# Fitting a minibinder to a DUF4174 protein

A lone histidine stands out on an alanine-rich helix of the target, a DUF4174 domain-containing protein from Paracoccus. Every structure and binding outcome here is computed, and none is measured in an experiment.

Target sequence: MGASAPPPPPVRVERAAPARPAPQAEARMPQAAPPAARPQPAYLLAREVTPEQLLYRSRAVVIFADTPADPAFAVQMAALHGQAGPLADRDVVVISDTDPAERSVWRQRLAPQGFSLVIIDKDGQVKQRKPQPRDMREIIRIIDTFPSRLEEIARRGPAP

Starting minibinder, 69 residues: GISRAELVRQLRRGLEEDGVKSARTPEEMREAQDKARARFPEVDDEALIEALRLAIYQVMQAAREAAAQ

A model of the two together, with the target as the first chain:
């Protein structure tokens, strides 16, 4: 009486339906935000966004390099990630492009050479272009001189 | 080979052993990249550089959190 033949396998409606994967949809969103942390800016590749999508909505901090391994690019990206709150407060989108061969719309419009940091205000105007990485204090100070930013600060209203 | 998470952990440990709290200049970053390449020559360069950048970010964040305590 060895293992009596087991019944046929379960209907083959197989777990397909119940094999709904763990509700992974929510995992698409970053879930590591600490409490009380300010929102973070978007960090996008140049191919993921166009200048027109940001016009009159966001400021762009665009970092170009010829390769992902460019040490200046790595320094600049680390600085930008280290101060995400101030960037989010100023409606900044961080955009990176480390492949000249893709010829992104950002490269076609801005024509960078090697490492380049470009800061663009909400009106689409290039306000600064730097050939070396800049620390976050300087980047924030530059943005805070923009007329658009001064107007935002004036409209903010009383503290809660 | 080595998982991405394990690679990041080992790179972070190396940074901490060397006393690195950040990489503030391109020269410092290039040196860190060269050390990582020498230590993990079998790892694809793009994956290695990405893992190193994350390790440096984690070291910087740990320093910020410690200062906030």
């Amino acid at each position: 009486m060895g293992a009596s033949a087991p019944p046929p396998p379960p209907v083959r409606v197989e777990r397909a339906a119940p094999a709904r994967p763990a509700p992974q949809a929510e995992a698409r969103m970053p879930q590591a935000a600490p409490p009380a942390a300010r929102p973070q800016p978007a960090y996008l590749l140049a191919r993921e966004v166009t200048p027109e999508q940001l016009l009159y909505r966001s400021r762009a901090v665009v970092i170009f390099a010829d390769t992902p391994a460019d040490p200046a690019f790595a320094v600049q990206m680390a600085a930008l990630h280290g101060q995400a709150g101030p960037l989010a407060d100023r409606d900044v989108v961080v955009i990176s492009d480390t492949d000249p061969a893709e010829r992104s719309v950002w490269r076609q419009r801005l024509a960078p050479q090697g490492f380049s940091l470009v800061i663009i205000d909400k009106d689409g105007q290039v306000k600064q272009r730097k050939p070396q990485p800049r620390d976050m204090r300087e980047i924030i100070r530059i943005i805070d001189t923009f007329p658009s930013r001064l107007e935002e600060i004036a409209r903010r209203g009383p503290a809660p | 080979g080595i998982s991405r998470a394990e690679l990041v952990r080992q790179l972070r440990r190396g940074l901490e052993e060397d006393g690195v709290k950040s990489a503030r200049t391109p020269e410092e970053m290039r040196e860190a990249q060269d050390k990582a390449r020498a230590r993990f020559p079998e790892v694809d360069d793009e994956a290695l550089i990405e893992a190193l950048r994350l390790a440096i970010y984690q070291v910087m964040q740990a320093a910020r959190e410690a200062a906030a305590q």

Each mutant is built from the incumbent, the best design so far, and compared with it. All mutations are in the binder.

## 1. R30E and I49K

R30E reverses a charge in helix 2, and I49K puts a charge in place of a hydrophobic side chain in helix 3. The start has no reliable placement on the target, so its contacts are unknown. Does this pair leave binding unchanged?

Prediction: No, binding goes down. The mutant cannot be placed reliably either, so no contact explains the loss.

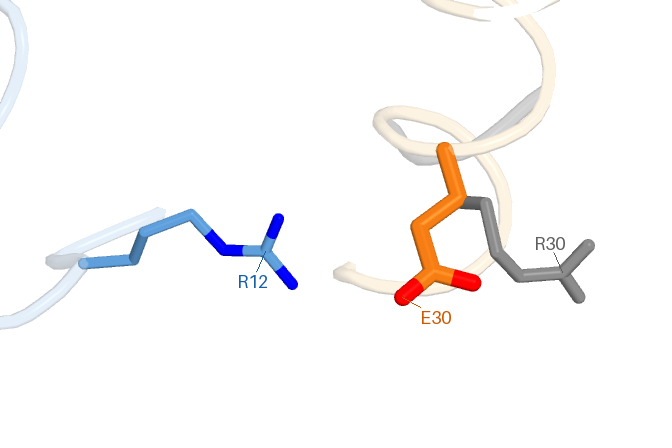
R30E near target R12, with the old binder laid onto the new pose, the old side chain gray, the new one orange and target residues blue. Here and below, any dashes link polar atoms that lie close in one sampled model; a bond that most other predictions lack is treated as absent in the text.

## 2. R37D

R37D swaps a long, positive side chain in helix 2 for a short, negative one. What does it do to affinity for the target?

Prediction: It lowers it. Placement remains uncertain, though aspartate's poor fit to helices may contribute.

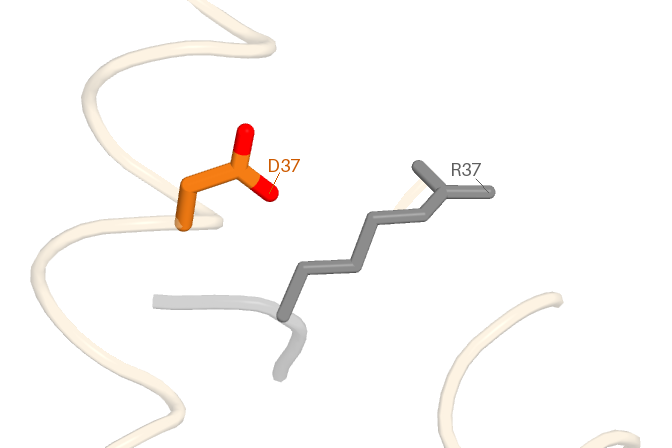
R37D, with the old binder laid onto the new pose and no target residue close enough to draw.

## 3. M29W

M29W replaces a flexible methionine in helix 2 with a bulky double ring. How does this mutant fare against the incumbent?

Prediction: It fares worse. There is no dependable interface to show why.

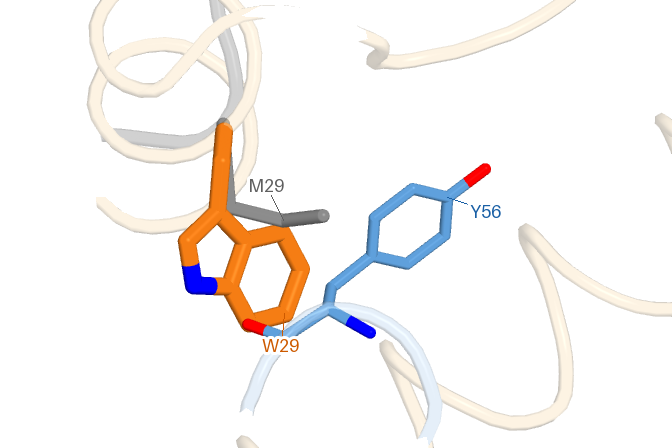
M29W near target Y56, with the old binder laid onto the new pose.

## 4. M60F and Q61K

In helix 3, M60F adds an aromatic ring and Q61K a positive charge. Do they leave binding unchanged?

Prediction: No, binding goes down, and the start remains the incumbent. The docking is still too uncertain to suggest a cause.

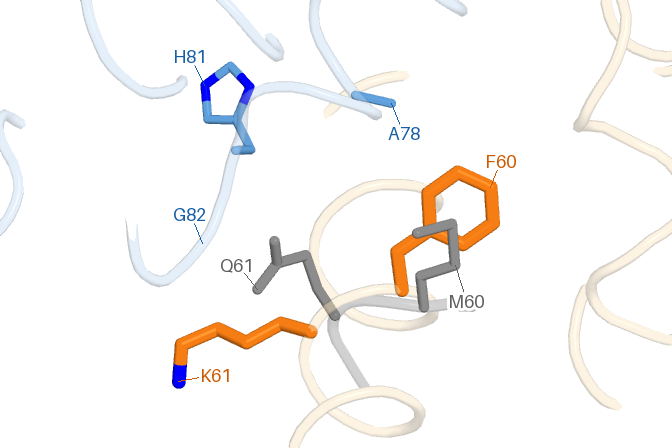
M60F and Q61K with target A78, H81 and G82.

## 5. Y57L and Q61E

Also in helix 3, Y57L trades an aromatic ring for a smaller aliphatic group, and Q61E turns an amide into an acid. What do they do to affinity?

Prediction: They raise it, and this mutant becomes the incumbent. The binder now has a definite placement, with L57 against target H81 and E61 grazing target G82. Leucine may fit beside the histidine more easily than tyrosine, but either mutation could be responsible.

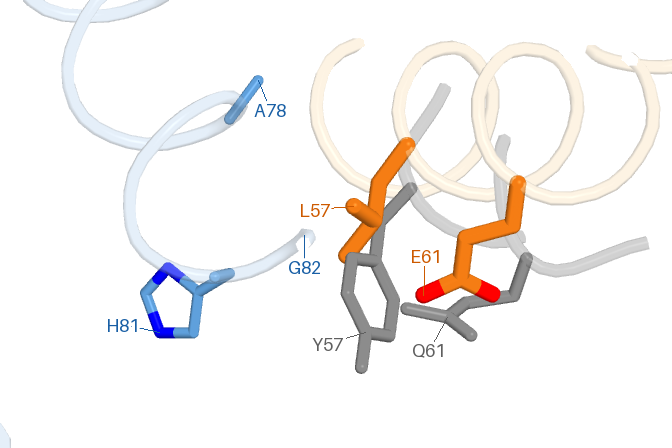
Y57L and Q61E with target A78, H81 and G82.

## 6. M29R and R53A

M29R puts a charge where methionine rests on target P71, A74 and V75. R53A cuts back a helix 3 arginine lying against target A74 and M77. How does this mutant compare with the incumbent?

Prediction: It fares far worse and no longer docks reliably. A charge on a nonpolar patch and lost packing at position 53 are both plausible causes.

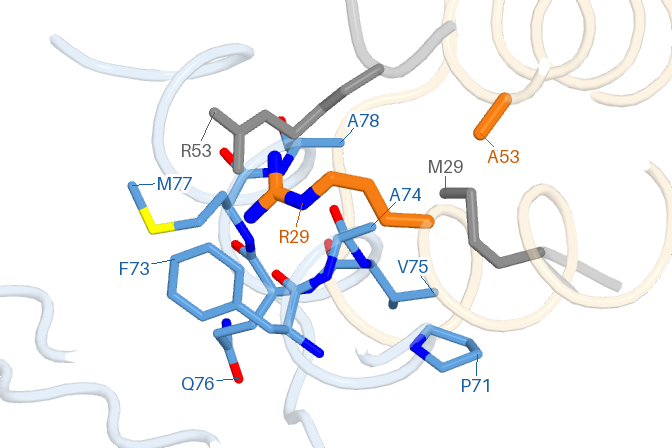
M29R and R53A laid onto the earlier pose, with target residues including P71, A74, V75 and M77.

## 7. M29I and M60W

M29I brings a branched side chain to the contact with target P71, A74 and V75. M60W enlarges a residue that only brushes target A78. Is binding unchanged?

Prediction: No, binding drops sharply, and the placement becomes uncertain. Both replacements are hydrophobic, which suggests a problem of shape or bulk at one or both positions.

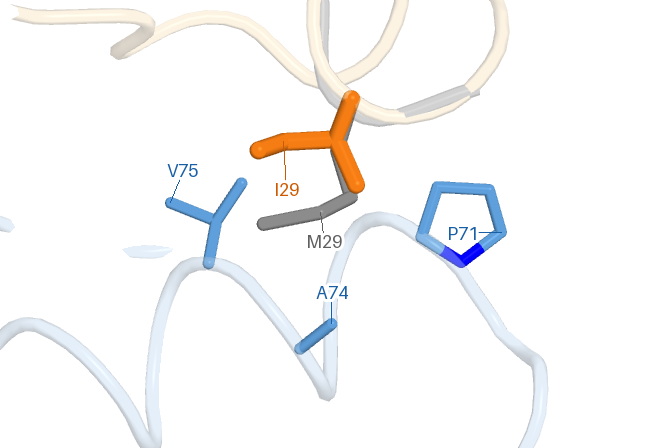
M29I laid onto the earlier pose, with target P71, A74 and V75.

## 8. R37K

R37K keeps the positive charge of a residue in faint contact with target A69. What does it do to affinity?

Prediction: It lowers it, and reliable docking is lost. So faint a contact hardly explains this. Since aspartate also does worse, arginine may offer something beyond charge, perhaps support for the binder's fold.

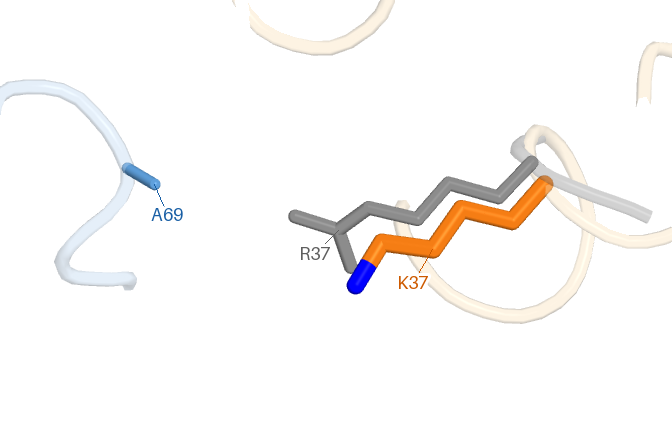
R37K with target A69.

## 9. M29F and E61H

M29F sets a rigid ring where methionine meets target P71, A74 and V75. E61H replaces the acid grazing target G82. How does this mutant fare?

Prediction: It fares far worse, with no trustworthy placement. The ring may follow the patch less well than methionine does, although losing the acid could also matter.

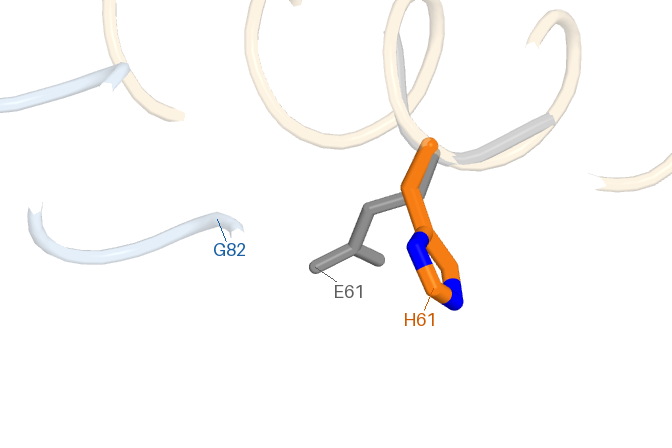
E61H laid onto the earlier pose, with target G82.

## 10. E46T

E46T puts a small, neutral side chain in helix 3, replacing a glutamate with no lasting target contact. Does it leave binding unchanged?

Prediction: No, binding goes up greatly, making this the incumbent. T46 has no lasting contact either, but farther along the helix R64 now meets target Q83. The effect seems indirect, and removing a negative charge may change how the helix settles.

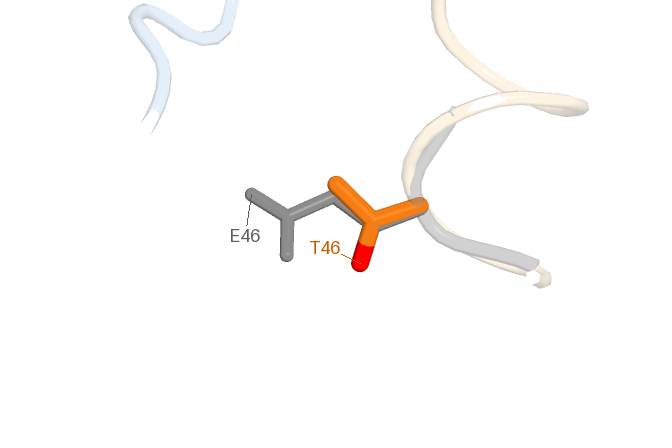
E46T, with no target residue close enough to draw.

## 11. Q10R and R53I

Q10R adds a charge in helix 1, at a position with no persistent target contact. R53I puts a branched hydrophobic residue where arginine meets target A74 and M77. What happens to affinity?

Prediction: It falls. The binder shifts, with I53 against target A74 and A78 but off M77, while R10 finds no stable partner on the target. The shifted fit may be poorer, and neither mutation can be blamed alone.

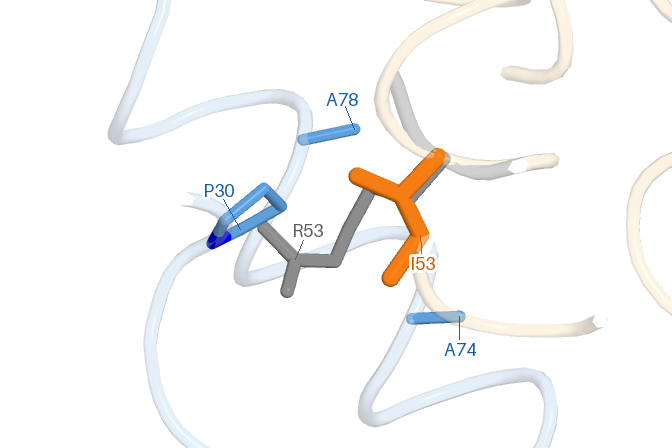
R53I with target P30, A74 and A78, the old binder laid onto the new pose.

## 12. R24N and I49V

R24N removes the charge from a loop residue that skims target V75. I49V trims a carbon from the side chain resting on target A69. How does this mutant fare against the incumbent?

Prediction: It fares better and takes over. Both positions keep their contacts, while T46 gains target P68 and R64 loses target Q83. Valine may let the start of helix 3 approach the target's loop, though R24N could contribute too.

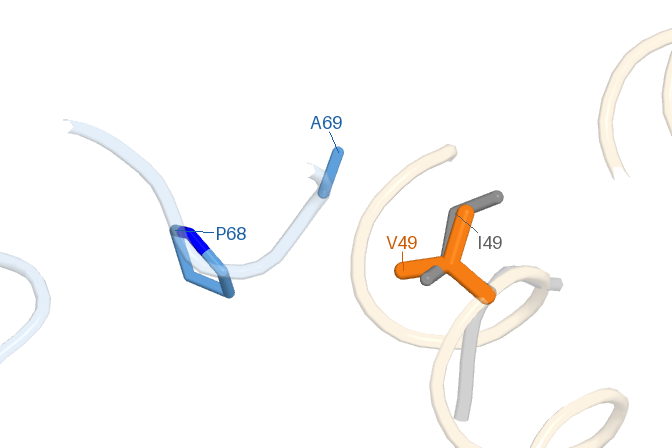
I49V with target P68 and A69.

## 13. R53I and L57G

R53I again replaces the arginine on target A74 and M77. L57G removes the side chain lying against target H81. Do they leave binding unchanged?

Prediction: No, binding rises greatly, and both mutations are carried forward. I53 nestles among target F73, A74, M77 and A78, while G57 lightly touches target A78, H81 and G82. Binder L54 now meets target H81, and I56 and M60 reach target A78, although P26 loses target P133.

Glycine usually destabilizes a helix, but here it may let the two helices draw together. The contrast with mutant 11 suggests that the value of I53 depends on its surroundings.

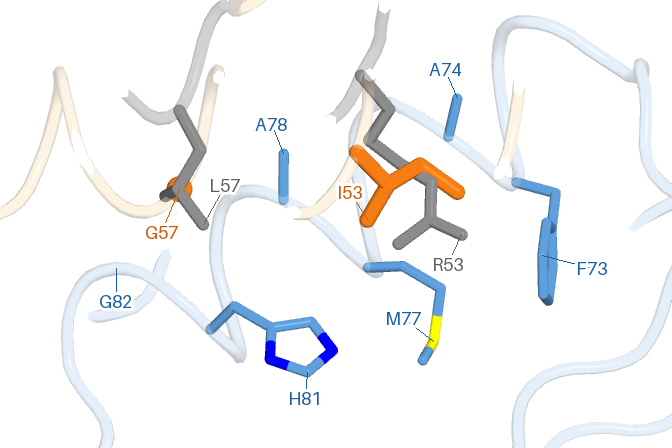
R53I and L57G with target F73, A74, M77, A78, H81 and G82.

## 14. V49M and E65L

V49M lengthens the side chain on target P68 and A69. E65L removes an acid late in helix 3 that forms a salt bridge with target R38. What do they do to affinity?

Prediction: They leave it about the same, so the incumbent stays. M49 keeps only target A69, and L65 makes no lasting contact. The salt bridge appears dispensable, unless methionine offsets its loss.

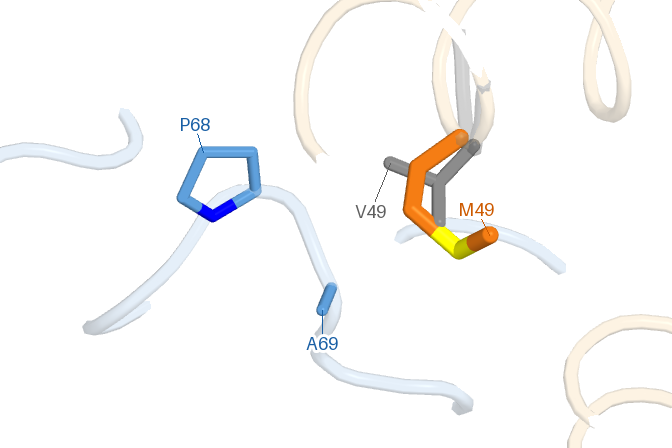
V49M with target P68 and A69.

## 15. D45E

D45E lengthens a helix 3 acid that just reaches target A69. How does this mutant fare?

Prediction: It fares about equally and is not kept. E45 sits more fully against target A69, but alanine offers no partner for its charge, so the contact probably adds little.

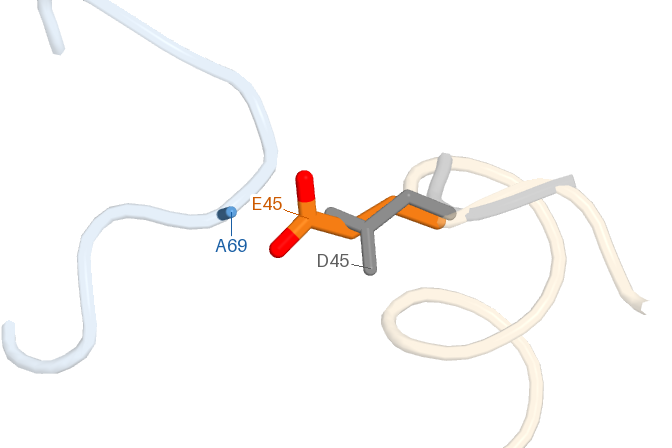
D45E with target A69.

## 16. A23L and L54Q

A23L enlarges a loop residue that brushes target V75. L54Q puts a polar amide in helix 3 where leucine leans on target H81. Is binding unchanged?

Prediction: No, binding falls steeply. L23 still only brushes target V75, Q54 has no stable target contact, and M60 comes off target A78. Lost hydrophobic packing on the histidine is the likelier cause, though A23L cannot be excluded.

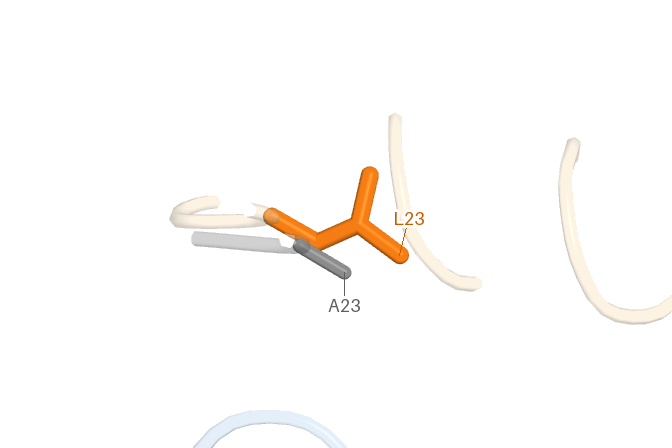
A23L, with no target residue close enough to draw.

## 17. Q33M and D44E

Q33M replaces a helix 2 glutamine that hydrogen-bonds to the backbone of target A69. D44E lengthens a loop acid with no persistent target contact. What do they do to affinity?

Prediction: They leave it roughly unchanged, and neither is kept. M33 rests on target P71, while E44 remains unengaged. The new packing may compensate for the lost hydrogen bond.

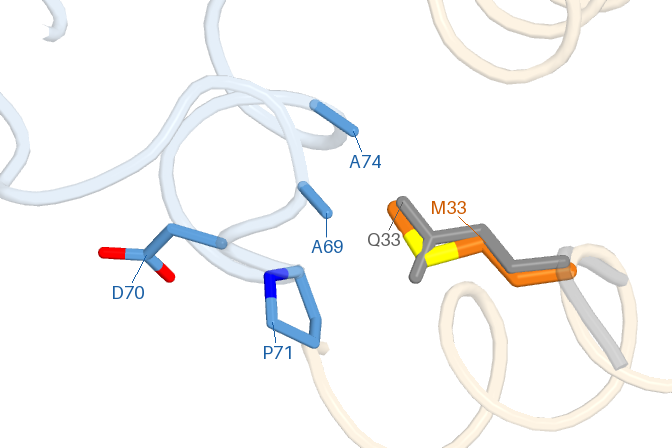
Q33M with target A69, D70, P71 and A74.

## 18. M29V and E65D

M29V shortens the side chain on target P71, A74 and V75, and E65D shortens the acid paired with target R38. How does this mutant compare with the incumbent?

Prediction: It fares far worse. Both positions keep their partners, but I53 loses target A78. Reaching the same partners with shorter side chains may pull the central packing out of line.

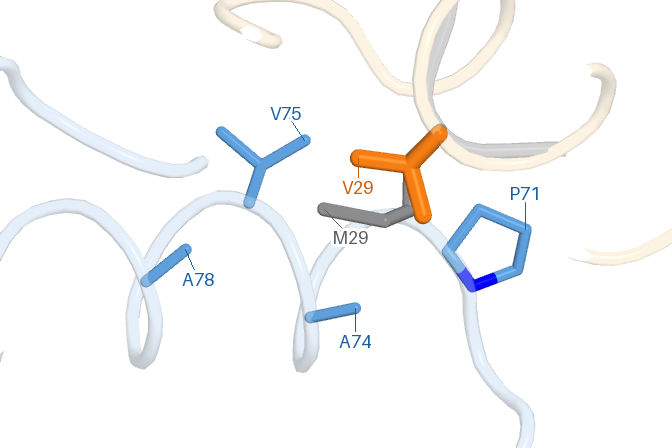
M29V with target P71, A74, V75 and A78.

## What does this target want from a binder?

The best design overall is mutant 13, predicted to bind far better than the start. Relative to the start, it carries R24N, E46T, I49V, R53I, Y57G and Q61E.

Final sequence: GISRAELVRQLRRGLEEDGVKSANTPEEMREAQDKARARFPEVDDTALVEALILAIGQVMEAAREAAAQ

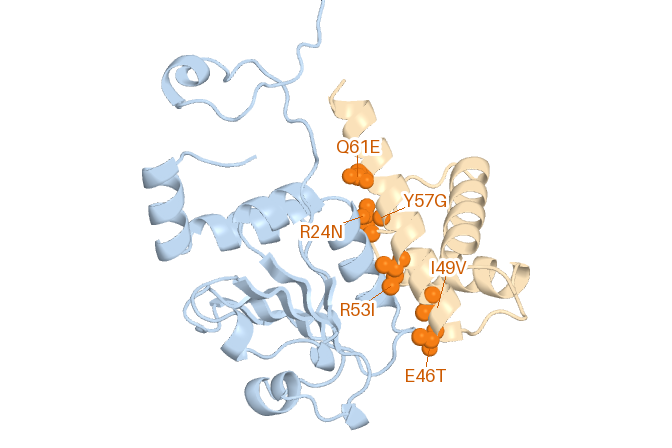
The final complex, with the target pale blue, the binder pale orange and the side chains that differ from the start as orange spheres.

The predictions favor a close, mostly hydrophobic fit along the target's helix from P71 to G82. Binder helix 3 supplies aliphatic side chains: I53 on target F73, A74, M77 and A78, L54 on target H81, and I56 and M60 on target A78. Isoleucine at 53 is favored together with glycine at 57. Beside target P68 and A69, the preference is for a small, neutral residue at 46 and a nonpolar one such as valine at 49.

In helix 2, the predictions favor flexible methionine at 29, over target P71, A74 and V75, and arginine at 37. Every mutant replacing M29 does worse, though most carry a second mutation. Binder P26 and R30 also flank target P71, while at the far end of the site E61 and R64 meet target G82 and Q83 in the final model. The Q33 hydrogen bond and E65 salt bridge look replaceable.

The changes to avoid, judged mostly from predictions for paired mutations, are charged, aromatic or branched residues at 29, lysine at 49, alanine at 53, a polar residue at 54 and aromatic bulk at 60.